# A minibinder against a bacterial DUF1349 domain-containing protein

Target sequence: MNEPARWSLEDALVIRTDAETDFWQRTHYGFRADNGHFLSAEWTGDFTMETRVRFAPVHQYDQAGLMVRFSEDEWLKASVEFEPEGPARLGAVVTRGGYSDWSTQDFPREQREIELRVRREHATFIVEWRSVWAEWTQLRVAPLQGGAVARVGVYACSPKGEGLEARFENLRIA

Starting binder sequence: QIARIEFPSLPPNEAEPLERFDKVERFFLQAFLGVADEDITPEGYTVLGESEPTVEDDPKSGRPLYTKSILLRLN

Structure prediction before any mutation:
């Protein structure tokens, strides 16, 4: 979905984001965007999806991570979002019925690597994270109303300017 | 377990569409099977169906959207 102008897939998937790309529905900011970069497969039923993300952000809100999508109005994304003045925002956005709900926590601004995991158990989605070689920590639990088949995969966005480089390693979906 | 791979749109250059589909297919096979690229084997999955590539305009971007679908059963 919305292939970036620059990507490569040799040893790992590398994406360089296009400018003014985002996934967001209404809440607080009043706008809708559904033009982020999303490389996905359709998956039937429950899953555990995880990847390592290495990222080199440039502009505020630059983000890369995991996405689960049923429609423009029903999806989940999880990432570290860059902030120019302060800690990054590690979080997950859950969009249901066309309204986004964002949960965040501080993440060290200098850290350029994270492992993310999203697990599906029926209509329940569990978002987890870790530093490399650490134990998994729960970040969010949320429901989604989309049925058995979901699009699942990796995403990246640059809501302001272009140039986030994101590298996805060891993607697993099982 | 059933998975379906949908391929990304192609750049304006038509010369590489098959190579891109193959790379994306192998990327997801690595993810589904939990193995490195060189360790992908046909014993880990069964192709249940495969479409020919199609081209449609993407209503959101205005770019041509090249799609292909492969339906898999993971063994």
């Amino acid at each position: 979905m919305n292939e970036p102008a620059r990507w490569s897939l040799e040893d790992a998937l590398v994406i360089r984001t296009d400018a003014e790309t985002d996934f967001w529905q209404r809440t607080h900011y009043g706008f809708r965007a559904d033009n982020g970069h999303f490389l996905s497969a359709e998956w039937t039923g429950d899953f555990t999806m995880e990847t390592r993300v290495r990222f080199a952000p440039v502009h505020q809100y630059d983000q890369a991570g995991l996405m689960v999508r049923f429609s423009e109005d029903e999806w989940l994304k999880a990432s570290v979002e860059f902030e120019p003045e302060g800690p990054a925002r590690l979080g997950a956005v859950v969009t249901r019925g066309g309204y986004s709900d964002w949960s965040t926590q501080d993440f060290p601004r200098e850290q350029r690597e994270i492992e993310l995991r999203v697990r599906r158990e029926h209509a329940t989605f569990i978002v987890e994270w870790r530093s490399v070689w650490a134990e998994w920590t729960q970040l969010r639990v949320a429901p989604l109303q989309g049925g058995a088949v979901a699009r699942v995969g990796v995403y990246a966005c640059s809501p302001k300017g272009e140039g986030l480089e994101a590298r996805f390693e060891n993607l697993r979906i099982a | 377990q059933i998975a379906r791979i949908e391929f990304p749109s192609l750049p304006p250059n038509e010369a590489e569409p098959l190579e891109r589909f193959d790379k994306v297919e192998r990327f997801f096979l690595q993810a589904f099977l939990g193995v490195a690229d060189e360790d992908i084997t046909p014993e880990g999955y069964t192709v249940l169906g495969e479409s020919e590539p199609t081209v449609e305009d993407d209503p959101k971007s205005g770019r041509p959207l090249y799609t292909k679908s492969i339906l898999l059963r993971l063994n």

The site on the DUF1349 protein comprised the strand running from Leu39 to Thr44 and a neighbouring hydrophobic surface that included Trp7, Leu9, Leu13, Leu171 and Ile173. The 75-residue binder paired its first strand with the target's backbone at Glu42 and Thr44, and laid its first helix across the hydrophobic surface. All structures and effects on binding described here were computed, not measured. Each candidate was compared with the baseline, the best design up to that point.

1. Alanine in place of Ile2, in the binder's first strand, rendered the binder less sticky toward the target in the prediction. Ile2 had formed a backbone hydrogen bond with target Thr44, whereas alanine made no steady contact, and the salt bridge from binder Arg4 to target Glu42 also disappeared. Beta-branched residues favor extended backbones, so isoleucine may have held the strand in shape for pairing.

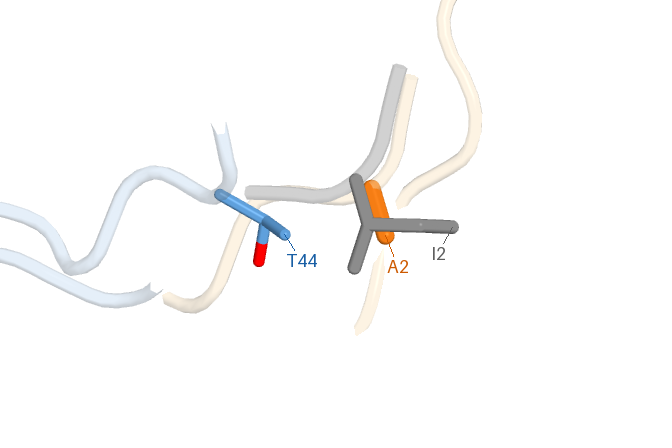
Alanine in place of Ile2, near target Thr44, with the old side chain gray, the new one orange and target residues blue, as in all close-ups. Throughout, dashed lines are the polar contacts of just the one model drawn; some don't hold up in repeat predictions, and the text doesn't count them.

2. Histidine in place of Gln1, at the binder's amino terminus, severely compromised predicted affinity. Glutamine had rested against target Trp43 and hydrogen-bonded to the backbone of Thr44. The candidate could not be placed on the target with confidence, so its contacts were unknown. A rigid ring may have been unable to reproduce the reach of the flexible amide side chain.

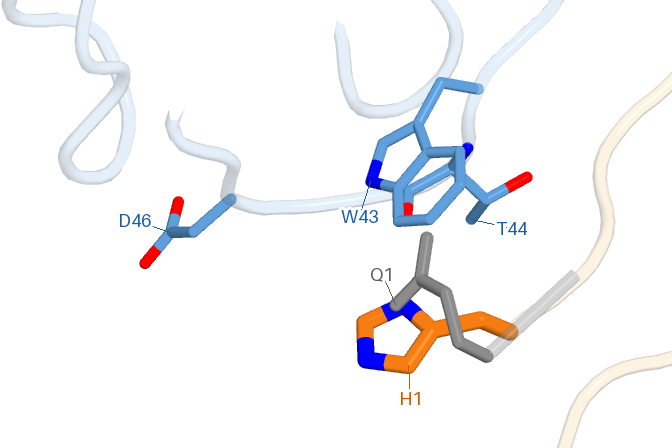
Histidine in place of Gln1, with target Trp43, Thr44 and Asp46.

3. For this binder, isoleucine in place of Ala31 in the first helix was predicted to hinder binding. Alanine had touched target Leu171 and Ile173 while forming a backbone hydrogen bond with Ile173. Isoleucine still touched both and reached Arg172, but the hydrogen bond was lost. Its bulk probably held the backbones apart, at a cost the added packing did not repay.

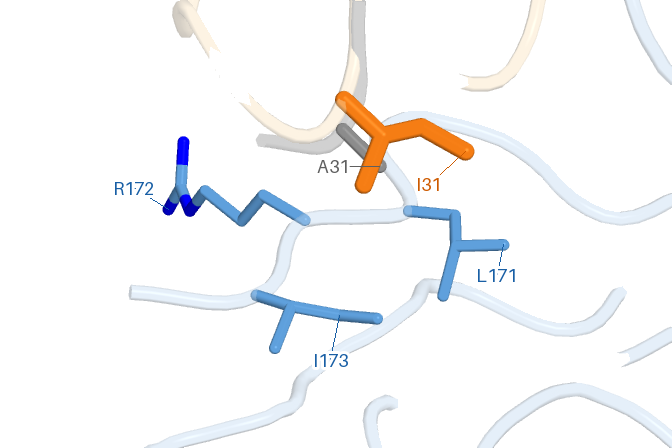
Isoleucine in place of Ala31, with target Leu171, Arg172 and Ile173.

4. Once the binder acquired serine in place of Pro8, in its first strand, the modelled complex was far more stable. Proline had lain against target Glu3 and Leu39, while serine only grazed Glu3. However, binder Phe7 now packed against target Trp7 and Leu39, and binder Glu6 no longer sat close to the like charge of target Glu42. Removing proline's constraint on the backbone plausibly let the strand settle into a better fit. This candidate became the baseline, and Ser8 was carried forward.

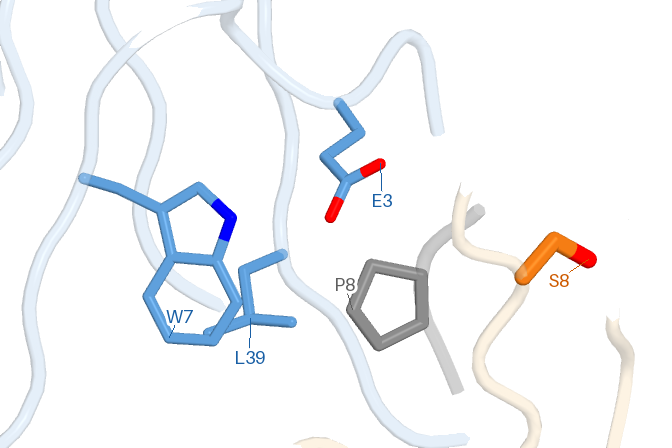
Serine in place of Pro8, with target Glu3, Trp7 and Leu39.

5. Bearing histidine in place of Arg20 in the first helix, the binder was predicted to bind much less strongly. Arginine had formed a salt bridge with target Glu3 and leaned on Trp7. Histidine hydrogen-bonded to both and still lay against Trp7, but the pose shifted. Binder Ile2 lost its bond to target Thr44, Phe7 left target Trp7, Lys23 moved from target Leu9 to Trp7, and Glu6 again approached target Glu42. The shorter, mostly neutral side chain apparently could not anchor the helix in the same position.

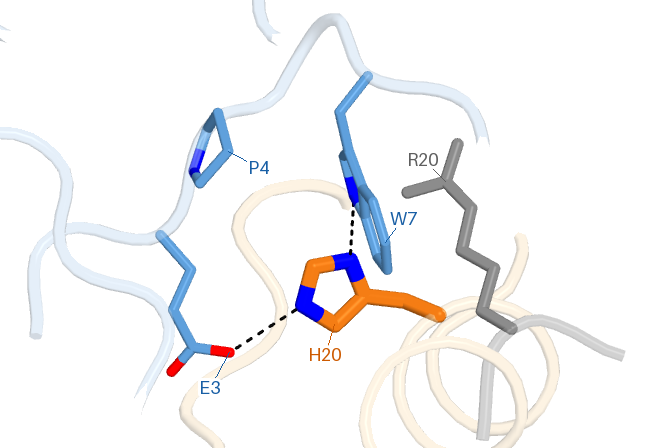
Histidine in place of Arg20, with target Glu3, Pro4 and Trp7.

6. Introduced into the baseline, isoleucine in place of Phe32 loosened predicted binding. From the binder's first helix, the phenyl ring had spanned target Ala41, Trp43 and Ile173. Isoleucine reached only Trp43, suggesting that this patch needed a broad side chain as well as a hydrophobic one.

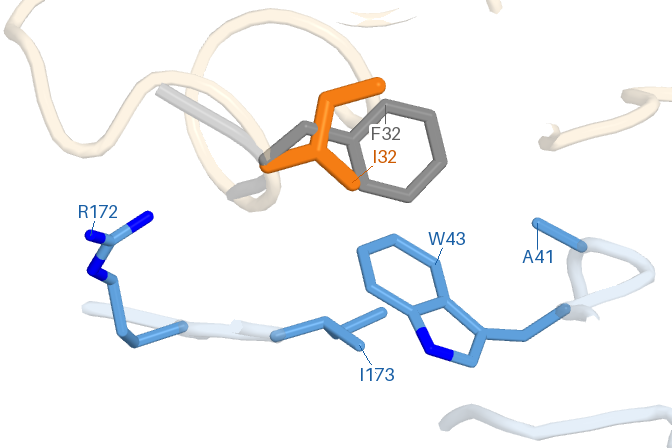
Isoleucine in place of Phe32, with target Ala41, Trp43, Arg172 and Ile173.

7. Isoleucine in place of Val35, in the loop after the first helix, made the modelled binder much less sticky toward the target. Neither residue touched the target steadily, so the contacts did not explain why one extra carbon mattered so much.

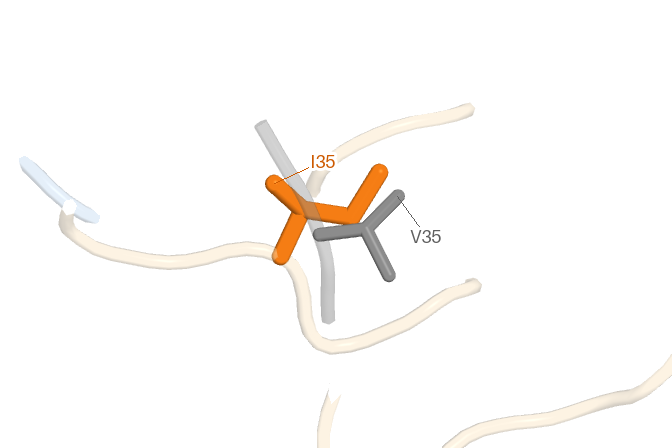
Isoleucine in place of Val35, with no target residue near enough to be drawn.

8. Tyrosine in place of Val35 compromised predicted affinity, though less severely than isoleucine had. Unlike valine, it reached the target and packed against Asn170, yet this brought no net benefit. Both replacements were larger than valine and may have disturbed the binder's own loop.

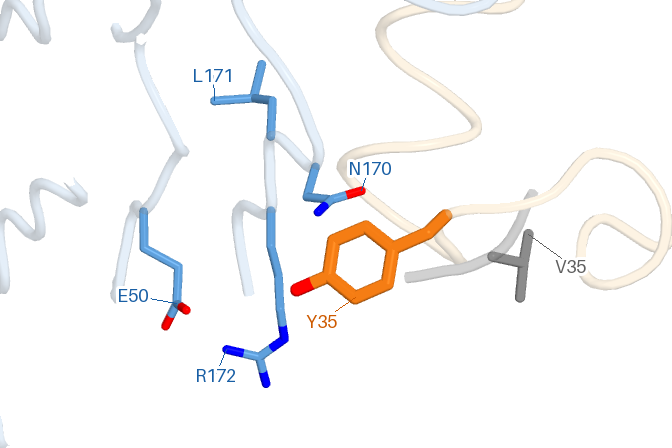
Tyrosine in place of Val35, with target Glu50, Asn170, Leu171 and Arg172.

9. Methionine in place of Arg4, in the first strand, greatly hindered binding in the prediction. Arginine had engaged target Glu42 through backbone hydrogen bonding, packing and a salt bridge, despite lying near the like charge of target Arg151. Methionine offered length without charge and yielded no reliable binding geometry, which pointed to the salt bridge as an anchor.

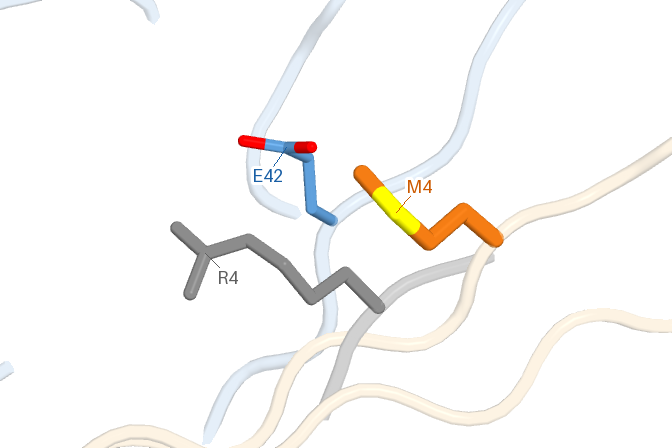
Methionine in place of Arg4, with target Glu42.

10. With leucine in place of Gln30 in the binder's first helix, the complex was expected to be far less stable. Glutamine had only brushed target Leu171, and leucine made no steady contact. So marginal a loss did not account for the size of the effect.

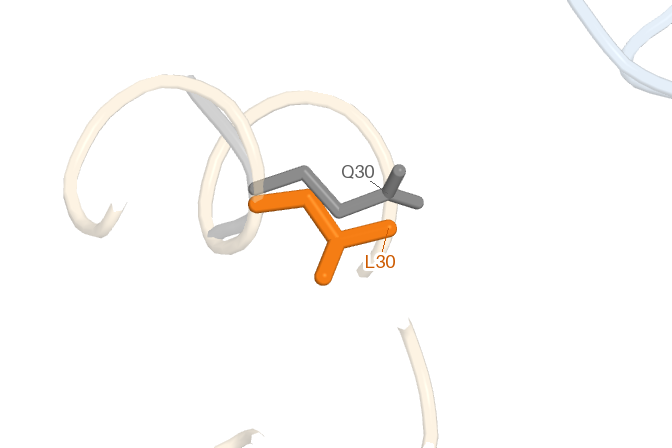
Leucine in place of Gln30, with no target residue near enough to be drawn.

11. Carrying glutamine in place of Arg4, the binder was computed to bind far less strongly. Glutamine could donate hydrogen bonds but could not replace the salt bridge to target Glu42, and the candidate's placement was uncertain. Polarity alone seemed insufficient at this position.

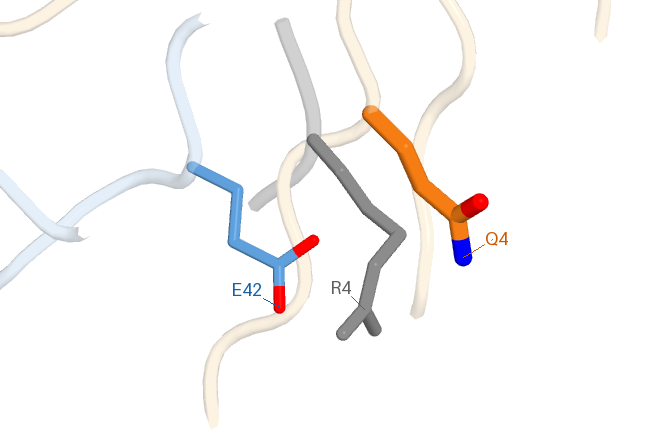
Glutamine in place of Arg4, laid onto the earlier design's pose, with target Glu42.

12. Engineered into the baseline's first helix, tryptophan in place of Phe28 roughly preserved predicted binding. Both rings covered target Leu39, Ser40 and Ala41, but tryptophan gave up Ile173 and reached Gly153 and Leu171. The exchange appeared about even, and the baseline kept phenylalanine.

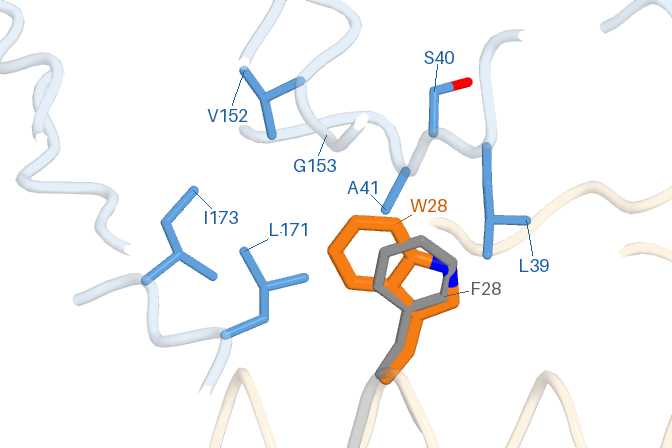
Tryptophan in place of Phe28, with target Leu39, Ser40, Ala41, Val152, Gly153, Leu171 and Ile173.

13. Valine in place of Phe7, in the first strand, left the binder less sticky toward the target in the model. Phenylalanine had packed against target Trp7 and Leu39, whereas valine, presumably too short, held no steady contact. This supported the idea that the Ser8 edit had acted partly through Phe7.

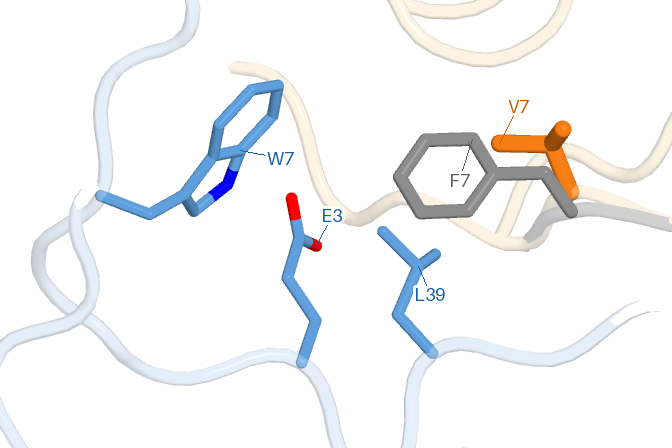
Valine in place of Phe7, with target Glu3, Trp7 and Leu39.

14. Threonine in place of Arg4 sharply compromised computed affinity. Although threonine suits strands, it lacked the reach and charge for a salt bridge with target Glu42, and no dependable pose emerged. Methionine, glutamine and threonine had all removed the positive charge, making its loss the likeliest shared cause.

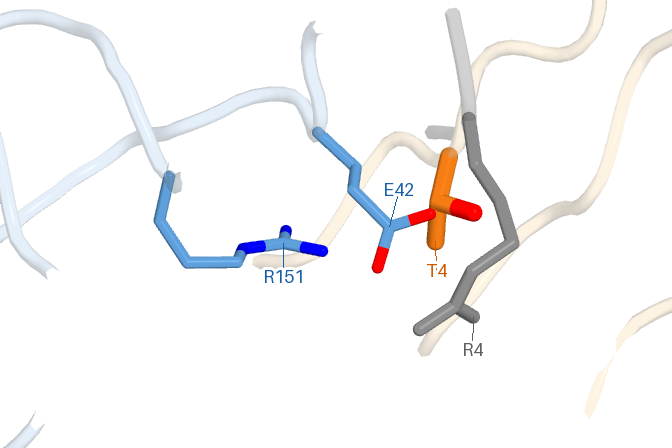
Threonine in place of Arg4, with target Glu42 and Arg151.

15. Alanine in place of Pro17, in the binder's first helix, was predicted to help binding. Neither residue touched the target steadily, so the contacts offered no explanation. Alanine favors helices and restores a backbone amide hydrogen, which may have steadied the helix bearing much of the binding surface. The edit was kept.

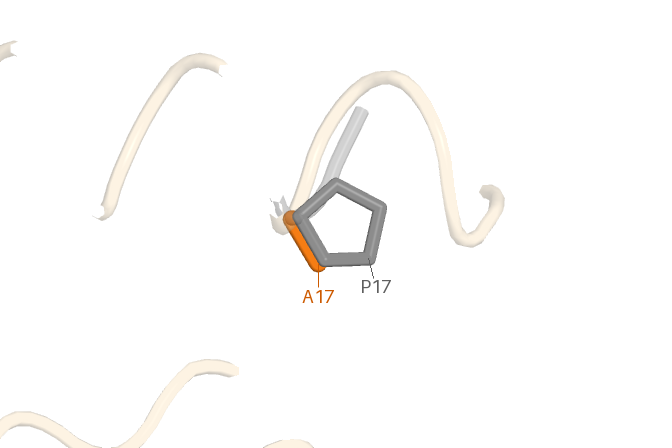
Alanine in place of Pro17, with no target residue near enough to be drawn.

The best design overall combined serine in place of Pro8 with alanine in place of Pro17. Its interface was modelled with confidence, and its predicted binding far exceeded that of the starting design.

Final binder sequence: QIARIEFSSLPPNEAEALERFDKVERFFLQAFLGVADEDITPEGYTVLGESEPTVEDDPKSGRPLYTKSILLRLN

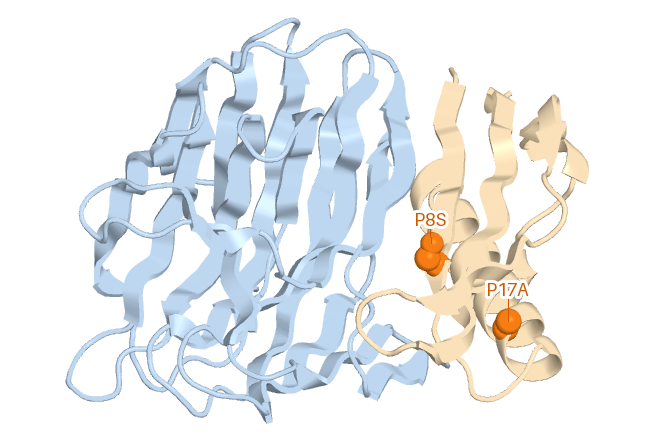
The final complex, with the target pale blue, the binder pale orange and the side chains that differ from the start shown as orange spheres.

Against this target, the predictions favored a binder strand paired with the backbone of Glu42 and Thr44, with glutamine at position 1 beside target Trp43 and a strand-forming isoleucine at position 2. They favored long, positive side chains at binder positions 4 and 20, facing target Glu42 and Glu3 respectively. Aromatic rings covered the hydrophobic surface: binder Phe7 on target Trp7 and Leu39, Phe27 (never varied) on Leu9, Leu13, Leu39 and Leu171, phenylalanine or tryptophan at position 28 over Leu39 to Ala41, and Phe32 on Ala41, Trp43 and Ile173. A small residue at position 31 was preferred, apparently leaving room for the backbone bond to target Ile173.

The predictions disfavored proline at binder positions 8 and 17, neutral replacements for Arg4 or Arg20, and smaller aliphatic residues in place of Phe7 or Phe32. They also favored retaining Gln30 and Val35, although these made little or no contact with the target.